# Mutating an antibody Fv against acyl carrier protein

The target was acyl carrier protein from Protostomia.

Target sequence: KKFLSHVPLTLDMVNQRVLLVLRLYDKINPDKLTLESHFINDLGLDSLDHVEVIMAIEDEFGFEIPDSDAERLLTPAHIVQYIADKEDLH

Starting Fv, with heavy (H:) and light (L:) chains each numbered sequentially: VH: QVQLQQSGPELVKPGASVKMSCKASGYTFTLRFIGWVKQRTGQGLEWIGEIDPRDGQTYYNEKFKDKATLTADKSSNTAYMQLSSLTSEDSAVYFCARIQFVLGSTMAYWGQGTTVTVSS VL: DIELTQSPASLSASVGETVTITCRASGNIDNRLAWYQQKQGKSPQLLVYKASNLADGVPSRFSGSGSGTQYSLKINSLQPEDFGSYYCQHTGSSSPLTFGGGTKLEIK

In silico complex, binder last:
């Protein structure tokens, strides 16, 4: 068996990776960031910022999120739910 | 396998309230929204609203915002809908369904429906 | 809010025929449209998501198409089990989710 270069993705890992990506985004105040923080209403992002956030998530997880799906991903928890469904996590 | 098991039929009087349940199994309850749909006999489908079971956040069709109250209990993997001030117009089958964002926010898995009959 | 106009309201066809049901949106919905089948006395079942993608387990005789404001569900070579009602649904996040009025398909 070769090296275990692929670690199975768990919900906890998705939660932490999503939050990590968002903490590194320069326009997000990390002190206000929770899984339930609304990107626009709570974190003060505009439409372009939201696109940049989604792009950062796409880069982290290695897949594309179509714009029509992304428009409903307005909190980190929504992004976690999307990724969990995409990766077939139970 | 994903299942949504809804509570049994209700026969209620005008003016009363009713609370129905939608118990989820086969997946992590907090990972998907639960939507609710009304269907009167011989008529079409009406979207009532949806709930995020992780934090309880709700989104309602304006038509139902004063009629329906959606809640979720993470410890029992159960979503609830309460209908208030019942009239004959509320007699219908009510469905819960699991929403999948990756499928364009569609309702991919449905409960079997709860029939509510409002009679004097 | 987006309104969906589904046509026809009812349709009769024979086994083996091909039918097309249409759904017109009052504004551009960018393929945020689903189709559902509901057999009498049963829950709806997802047929098509994002206008043209078949849900798992749906026979290939079903197909969805369209863009902008005009969408269609086509059923090739009707089977007896295709009897029932069909609904389109707008699935946008920023407006109420809405269903079309439905099309009742009766097999002659």
């Amino acid at each position: 068996k070769k090296f275990l270069s692929h670690v199975p993705l768990t919900l906890d890992m998705v939660n932490q990776r999503v939050l990590l990506v968002l903490r590194l985004y320069d326009k997000i105040n990390p002190d206000k960031l929770t899984l339930e923080s609304h990107f626009i209403n709570d974190l003060g992002l505009d439409s372009l910022d939201h696109v940049e956030v989604i792009m950062a998530i796409e880069d982290e997880f290695g897949f594309e999120i179509p714009d029509s799906d992304a428009e409903r991903l307005l909190t980190p928890a929504h992004i976690v739910q999307y990724i969990a469904d995409k990766e077939d996590l139970h | 396998q994903v299942q949504l098991q809804q509570s049994g039929p209700e026969l209620v009087k005008p003016g009363a309230s009713v609370k129905m349940s939608c118990k989820a199994s086969g997946y992590t309850f907090t990972l998907r929204f639960i939507g609710w749909v009304k269907q009167r006999t011989g008529q079409g489908l009406e979207w009532i609203g949806e709930i995020d079971p992780r934090d309880g956040q709700t989104y309602y069709n304006e038509k139902f915002k004063d009629k329906a109250t959606l809640t979720a209990d993470k410890s029992s993997n159960t979503a609830y809908m309460q209908l208030s001030s019942l009239t004959s117009e509320d007699s219908a089958v009510y469905f819960c369904a699991r929403i999948q964002f990756v499928l364009g926010s569609t309702m991919a898995y449905w409960g079997q429906g709860t029939t509510v009959t409002v009679s004097s | 809010d987006i309104e969906l106009t589904q046509s026809p309201a009812s349709l009769s066809a024979s086994v083996g025929e091909t039918v097309t049901i249409t759904c017109r949106a009052s504004g551009n919905i960018d393929n945020r449209l689903a189709w559902y089948q509901q057999k009498q006395g049963k829950s709806p079942q997802l047929l098509v998501y994002k206008a043209s993608n078949l849900a798992d387990g749906v026979p290939s005789r079903f197909s969805g198409s369209g863009s902008g404001t005009q969408y269609s569900l086509k059923i090739n070579s009707l089977q007896p089990e295709d009897f029932g009602s069909y609904y389109c649904q707008h699935t946008g996040s920023s407006s109420p989710l809405t269903f079309g009025g439905g099309t009742k398909l009766e097999i002659k």

None of these binders was made or assayed, so every structure and every effect on binding is a prediction.

## CDR-H2 and CDR-L1

The first mutant changed D to Y at position H:55, in CDR-H2, where the aspartate had rested against target E36. Computed binding went down, and the starting Fv remained the working design. The model could not place the mutant with confidence, so there were no new contacts to read. A bulky ring may have fitted poorly where a short side chain had been.

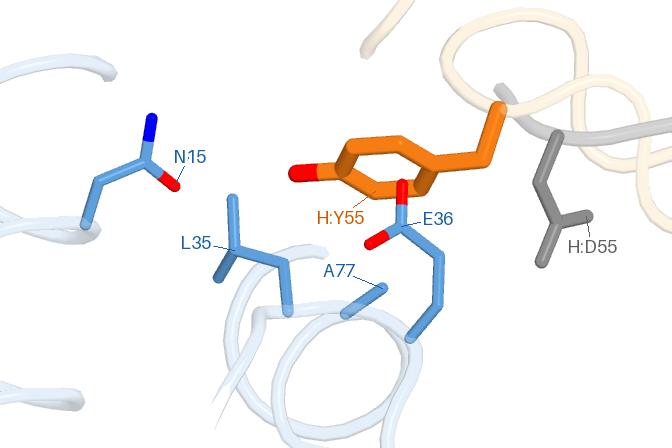
D to Y at position H:55 is shown near target L35, E36 and A77, with the old side chain in gray, the new one in orange and target residues in blue. Each close-up shows one of several predicted models, with close polar atoms joined by dashes; a bond that most other predictions lack is treated as absent in the text.

In CDR-L1, R to N at position L:32 replaced an arginine that lay against target S68 and E71 and formed a salt bridge with the latter. This mutant scored below the working design and had no reliable binding geometry. Asparagine is shorter and uncharged, and probably could not engage this acidic stretch of the target as arginine had.

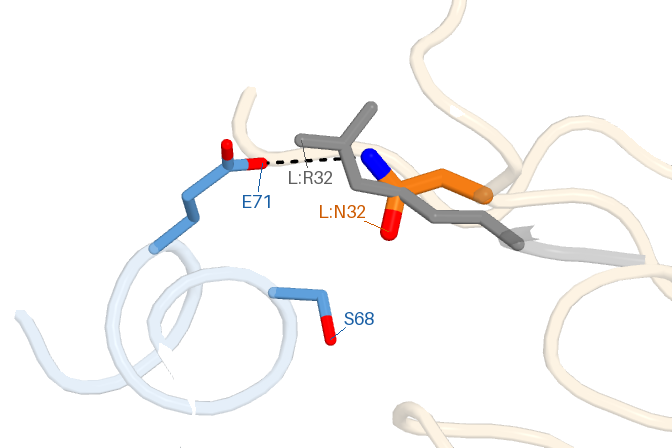
R to N at position L:32 is shown with target S68 and E71.

The mutation E to Y at position H:50, in CDR-H2, exchanged a glutamate that was salt-bridged to target R72. Predicted affinity decreased, and the glutamate was kept. No well-defined complex emerged. Tyrosine can hydrogen-bond to arginine or stack against it, but here that apparently did not make up for the missing negative charge.

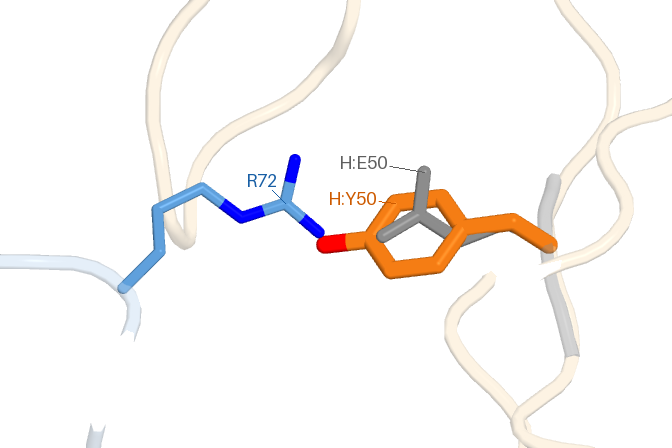
E to Y at position H:50 is overlaid on the earlier design's pose, beside target R72.

## CDR-H3 and CDR-H1

Next came F to D at position H:101, in CDR-H3, whose ring sat against target L73, H78 and Y82. The mutant underperformed in silico and was set aside. Its placement on the target was uncertain. The leucine and the rings of histidine and tyrosine offered a largely nonpolar surface, where a small carboxylate would likely have shed its water for little return.

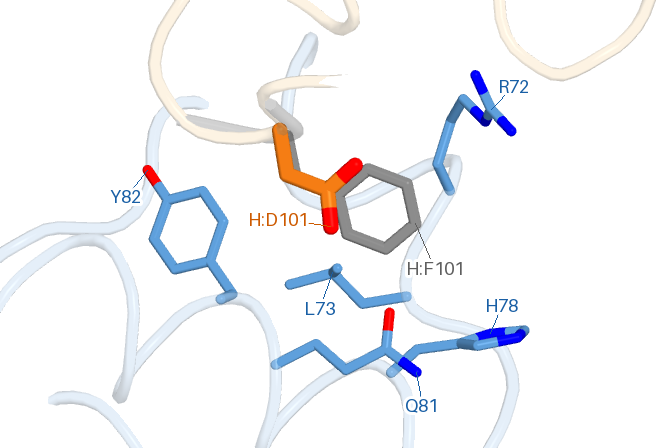
F to D at position H:101 is overlaid on the earlier design's pose, among target L73, H78, Q81 and Y82.

A double mutant combined R to Y at position H:32, in CDR-H1, with F to M at position H:101. The arginine had touched target D85 and formed a salt bridge with it, while the phenylalanine had covered target L73, H78 and Y82. Computed binding went up, and both mutations entered the working design. H:Y32 stayed against target D85, with a hydrogen bond in place of the salt bridge. H:M101 leaned on target Y82, and the backbone of H:T30 gained a hydrogen bond to target Q81. Flexible, nonpolar methionine may have let the loops settle differently, but neither mutation was tried alone, so the gain could not be assigned to either.

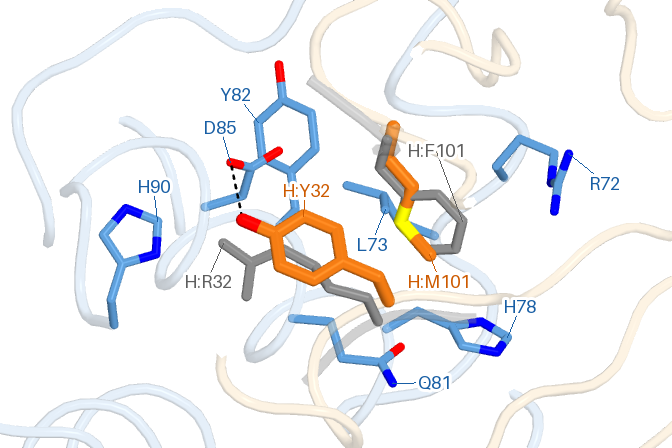
R to Y at position H:32 and F to M at position H:101 are shown with target L73, H78, Q81, Y82 and D85.

Further along CDR-H3, S to D at position H:105 replaced a serine that hydrogen-bonded to target R72. By the model, this mutant was more likely to bind, and it became the working design. H:D105 lay against target R72 and formed a salt bridge, so a charge pair in place of a neutral hydrogen bond was the likely source of the gain. Elsewhere, H:M101 picked up contact with target Q81, and the H:V102 backbone hydrogen-bonded to target D85. L:R32 lost its salt bridge to target E71 but gained a hydrogen bond to the backbone of target S68.

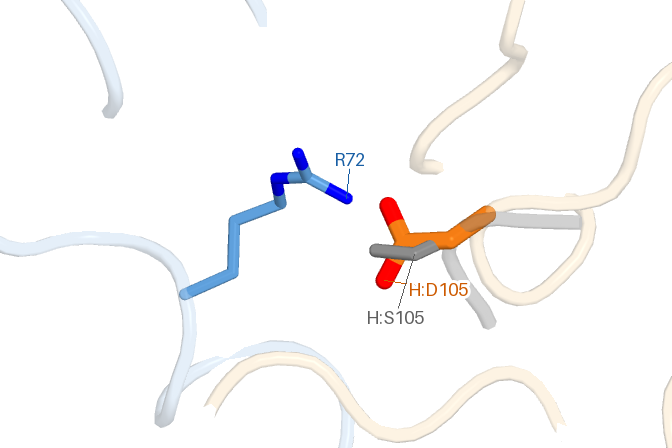
S to D at position H:105 is shown with target R72.

## Around target Q81 and D69

The mutation D to N at position H:52, in CDR-H2, altered an aspartate that hydrogen-bonded to target Q81 in the working design. Predicted affinity decreased, so the aspartate stayed. Asparagine preserved the bond to target Q81, while H:Q100 gained one to target D85 and H:F33 lost contact with target H78. These mixed changes did not clearly explain the result, although the charge itself may have mattered.

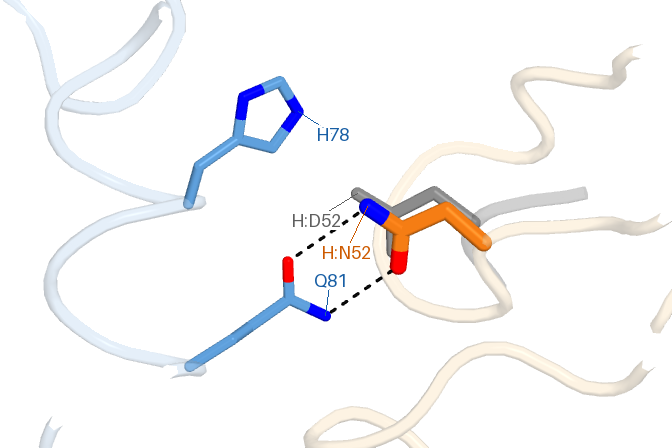
D to N at position H:52 is shown with target H78 and Q81.

Another mutant carried M to E at position H:101. The methionine by then touched target R72, Q81 and Y82, and its backbone hydrogen-bonded to target D85. Computed binding went down sharply, and the mutation was dropped. The model found no dependable pose. Together with the earlier aspartate, this suggested that the site favored a nonpolar side chain over an acid of either length, even with target R72 nearby. Repulsion from target D85 may have added to the cost.

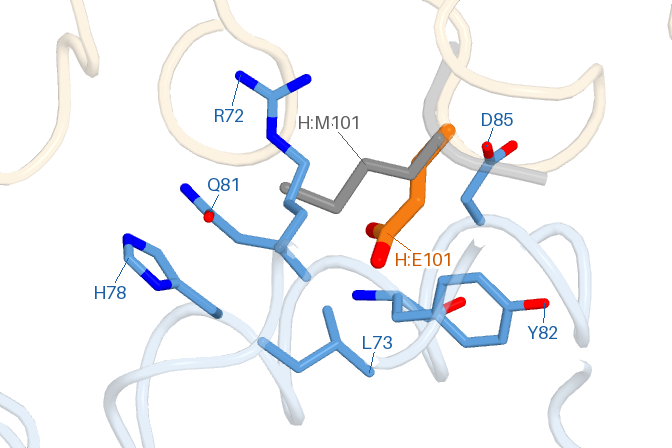
M to E at position H:101 is overlaid on the earlier design's pose, among target R72, Q81, Y82 and D85.

On the light chain, R to G at position L:32 replaced an arginine that now rested on target S68, hydrogen-bonded to its backbone and formed a salt bridge with target D69. The mutant scored far below the working design, and its orientation on the target was unresolved. Like asparagine, glycine lacked the reach and positive charge that seemed to matter here, and it may also have loosened the loop.

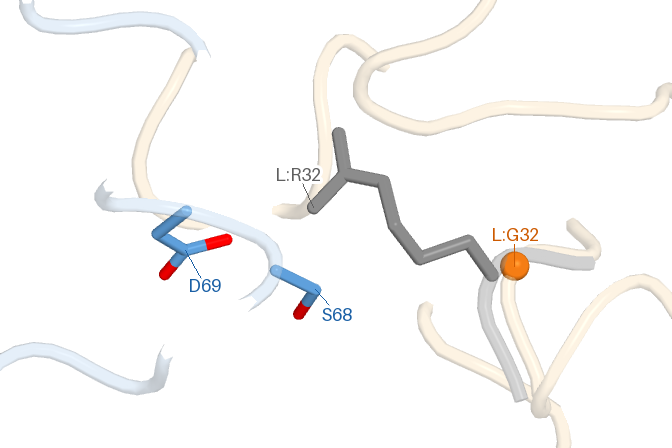
R to G at position L:32 is shown with target S68 and D69.

In CDR-L2, K to R at position L:50 exchanged a lysine that was also salt-bridged to target D69. The model rated the mutant less likely to bind, and lysine was retained. Arginine made the same salt bridge, so the contacts did not account for the decline. Its broader charged group may have fitted less comfortably.

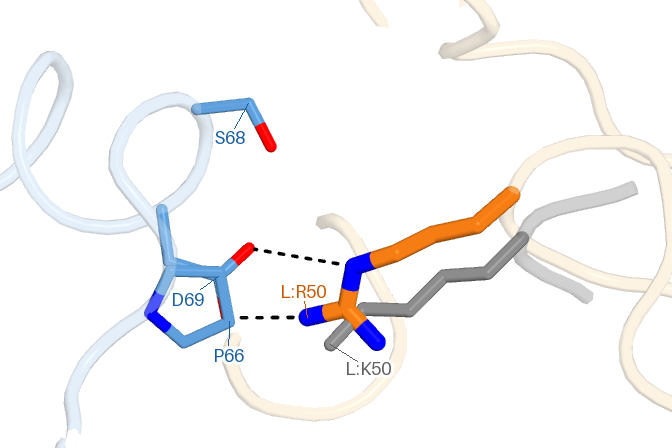
K to R at position L:50 is shown with target P66, S68 and D69.

Back in CDR-H2, D to Y at position H:52 replaced the aspartate that hydrogen-bonded to target Q81. This mutant underperformed by a wide margin in silico and was discarded. It gave no trustworthy structure of the complex. Since asparagine had also scored lower, the position seemed to prefer a small acid, with the bulk of tyrosine a plausible further penalty.

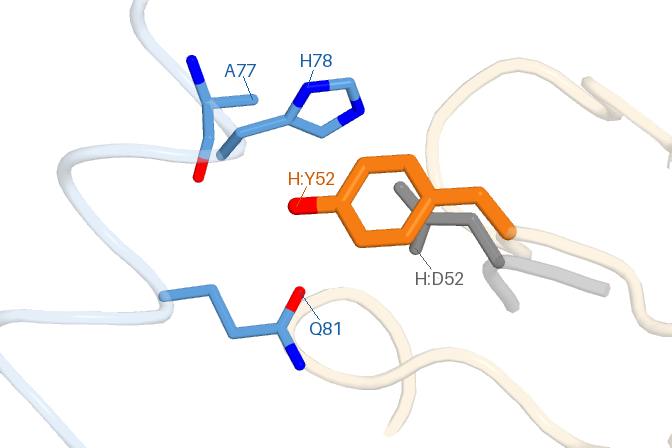
D to Y at position H:52 is shown with target A77, H78 and Q81.

## CDR-H3 and CDR-L3

The mutation M to L at position H:107 involved a CDR-H3 residue with no persistent contact with the target. Predicted affinity was essentially unchanged, and the working design kept its methionine. Leucine made no lasting contact either, although H:Q100 gained a hydrogen bond to target D85. Swapping similar nonpolar side chains off the contact surface presumably disturbed little.

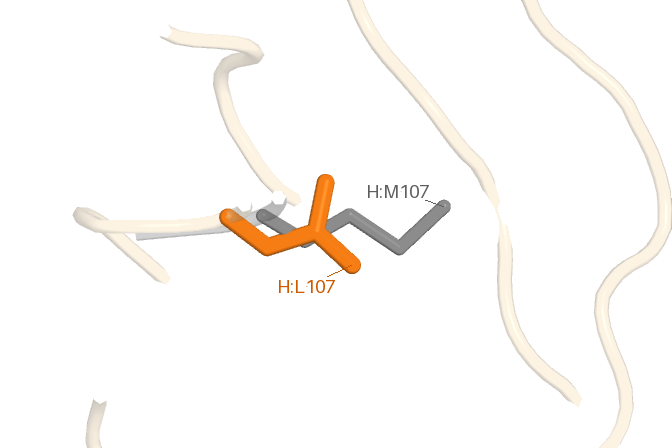
M to L at position H:107 is shown with no target residue near enough to draw.

Nearby, D to E at position H:105 lengthened the side chain that lay against target R72 and paired with its charge. Predicted affinity decreased steeply, and aspartate remained in place. The mutant could not be positioned reliably. Both residues are acids, so charge alone evidently was not enough. With serine tolerated and aspartate preferred, the site probably had room only for a short side chain.

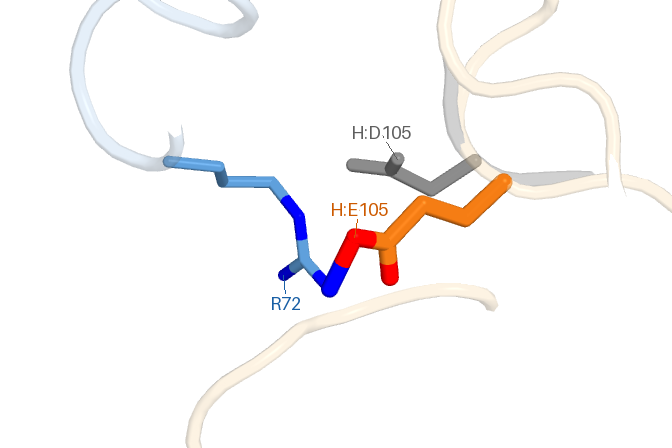
D to E at position H:105 is shown with target R72.

In CDR-L3, L to Y at position L:97 replaced a leucine that had not consistently reached the target. The mutant outperformed the working design in silico and took its place. L:Y97 lay against target R72 and hydrogen-bonded to it, and the L:G92 backbone also gained a hydrogen bond to that arginine. H:Q100 bonded to target D85, while H:F33 lost touch with target H78. The longer, hydroxyl-tipped side chain likely spanned a gap that leucine could not.

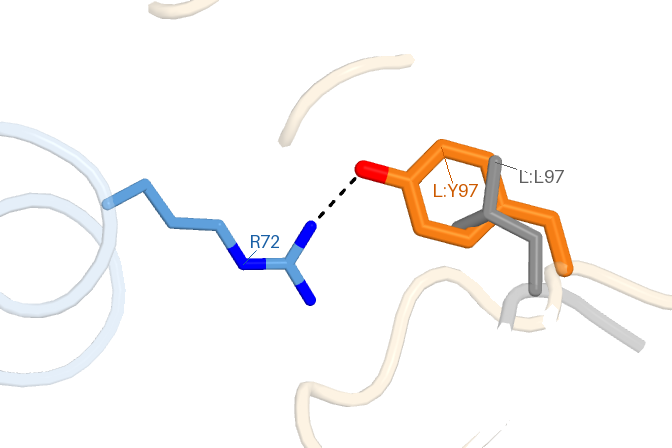
L to Y at position L:97 is shown with target R72.

The mutation V to F at position H:102 enlarged a CDR-H3 residue that touched target Y82, D85 and K86 and hydrogen-bonded to target D85 through its backbone. Computed binding went up, and the mutation was carried forward. H:F102 kept all of those contacts, and H:F33 returned to target H78. The ring may have covered the same patch more fully, including the aromatic surface of target Y82 and the aliphatic part of target K86.

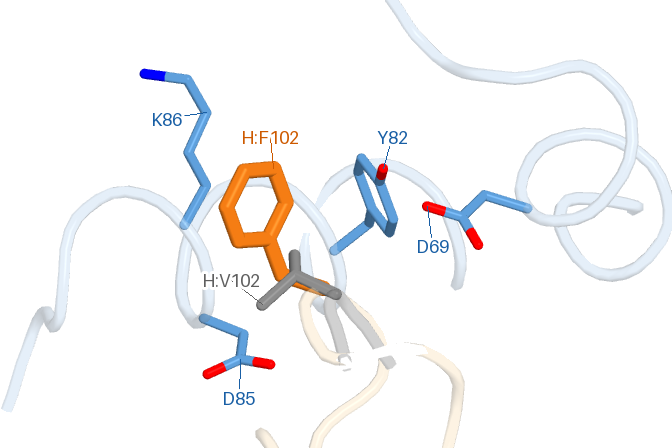
V to F at position H:102 is shown with target D69, Y82, D85 and K86.

## The interface as a whole

The best design differed from the start by H:Y32, H:M101, H:F102, H:D105 and L:Y97. It scored far above the starting Fv in predicted binding, and its interface was modelled with confidence.

Final Fv: VH: QVQLQQSGPELVKPGASVKMSCKASGYTFTLYFIGWVKQRTGQGLEWIGEIDPRDGQTYYNEKFKDKATLTADKSSNTAYMQLSSLTSEDSAVYFCARIQMFLGDTMAYWGQGTTVTVSS VL: DIELTQSPASLSASVGETVTITCRASGNIDNRLAWYQQKQGKSPQLLVYKASNLADGVPSRFSGSGSGTQYSLKINSLQPEDFGSYYCQHTGSSSPYTFGGGTKLEIK

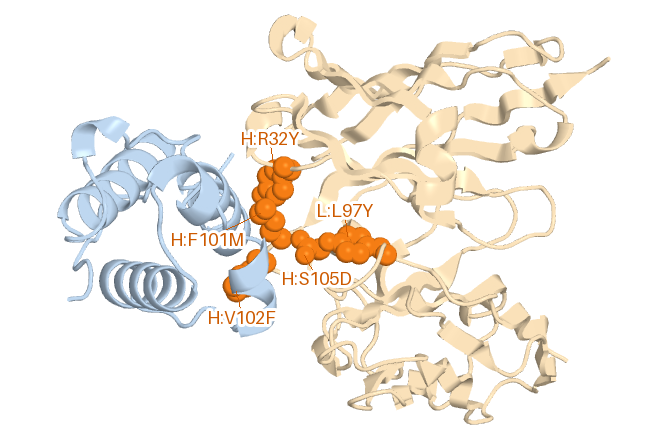
The whole final complex is shown with the target in pale blue, the binder in pale orange and the side chains that differ from the start as orange spheres.

The predictions favored a binder that surrounded target R72 with acids and hydrogen-bond partners: glutamate at H:50, the shorter aspartate at H:105 and tyrosine at L:97. Against the helix bearing target Q81, Y82, D85 and K86, they favored nonpolar side chains, with methionine at H:101 and an aromatic ring at H:102. Polar contacts bordered that patch, as H:D52 and the H:T30 backbone bonded to target Q81, and H:Q100 and the CDR-H3 backbone bonded to target D85. H:Y32 also rested on target D85, though its benefit was seen only together with H:M101. Near target S68 and D69, the preference was for long, positive side chains, arginine at L:32 and lysine at L:50.

The changes to avoid, by the model, were acids at H:101, short neutral residues at L:32, and tyrosine in place of the CDR-H2 acids at H:50, H:52 and H:55. Even conservative swaps, to asparagine at H:52, glutamate at H:105 or arginine at L:50, lowered predicted affinity, which suggested that this target wanted both the charge and the size of a side chain matched to its site.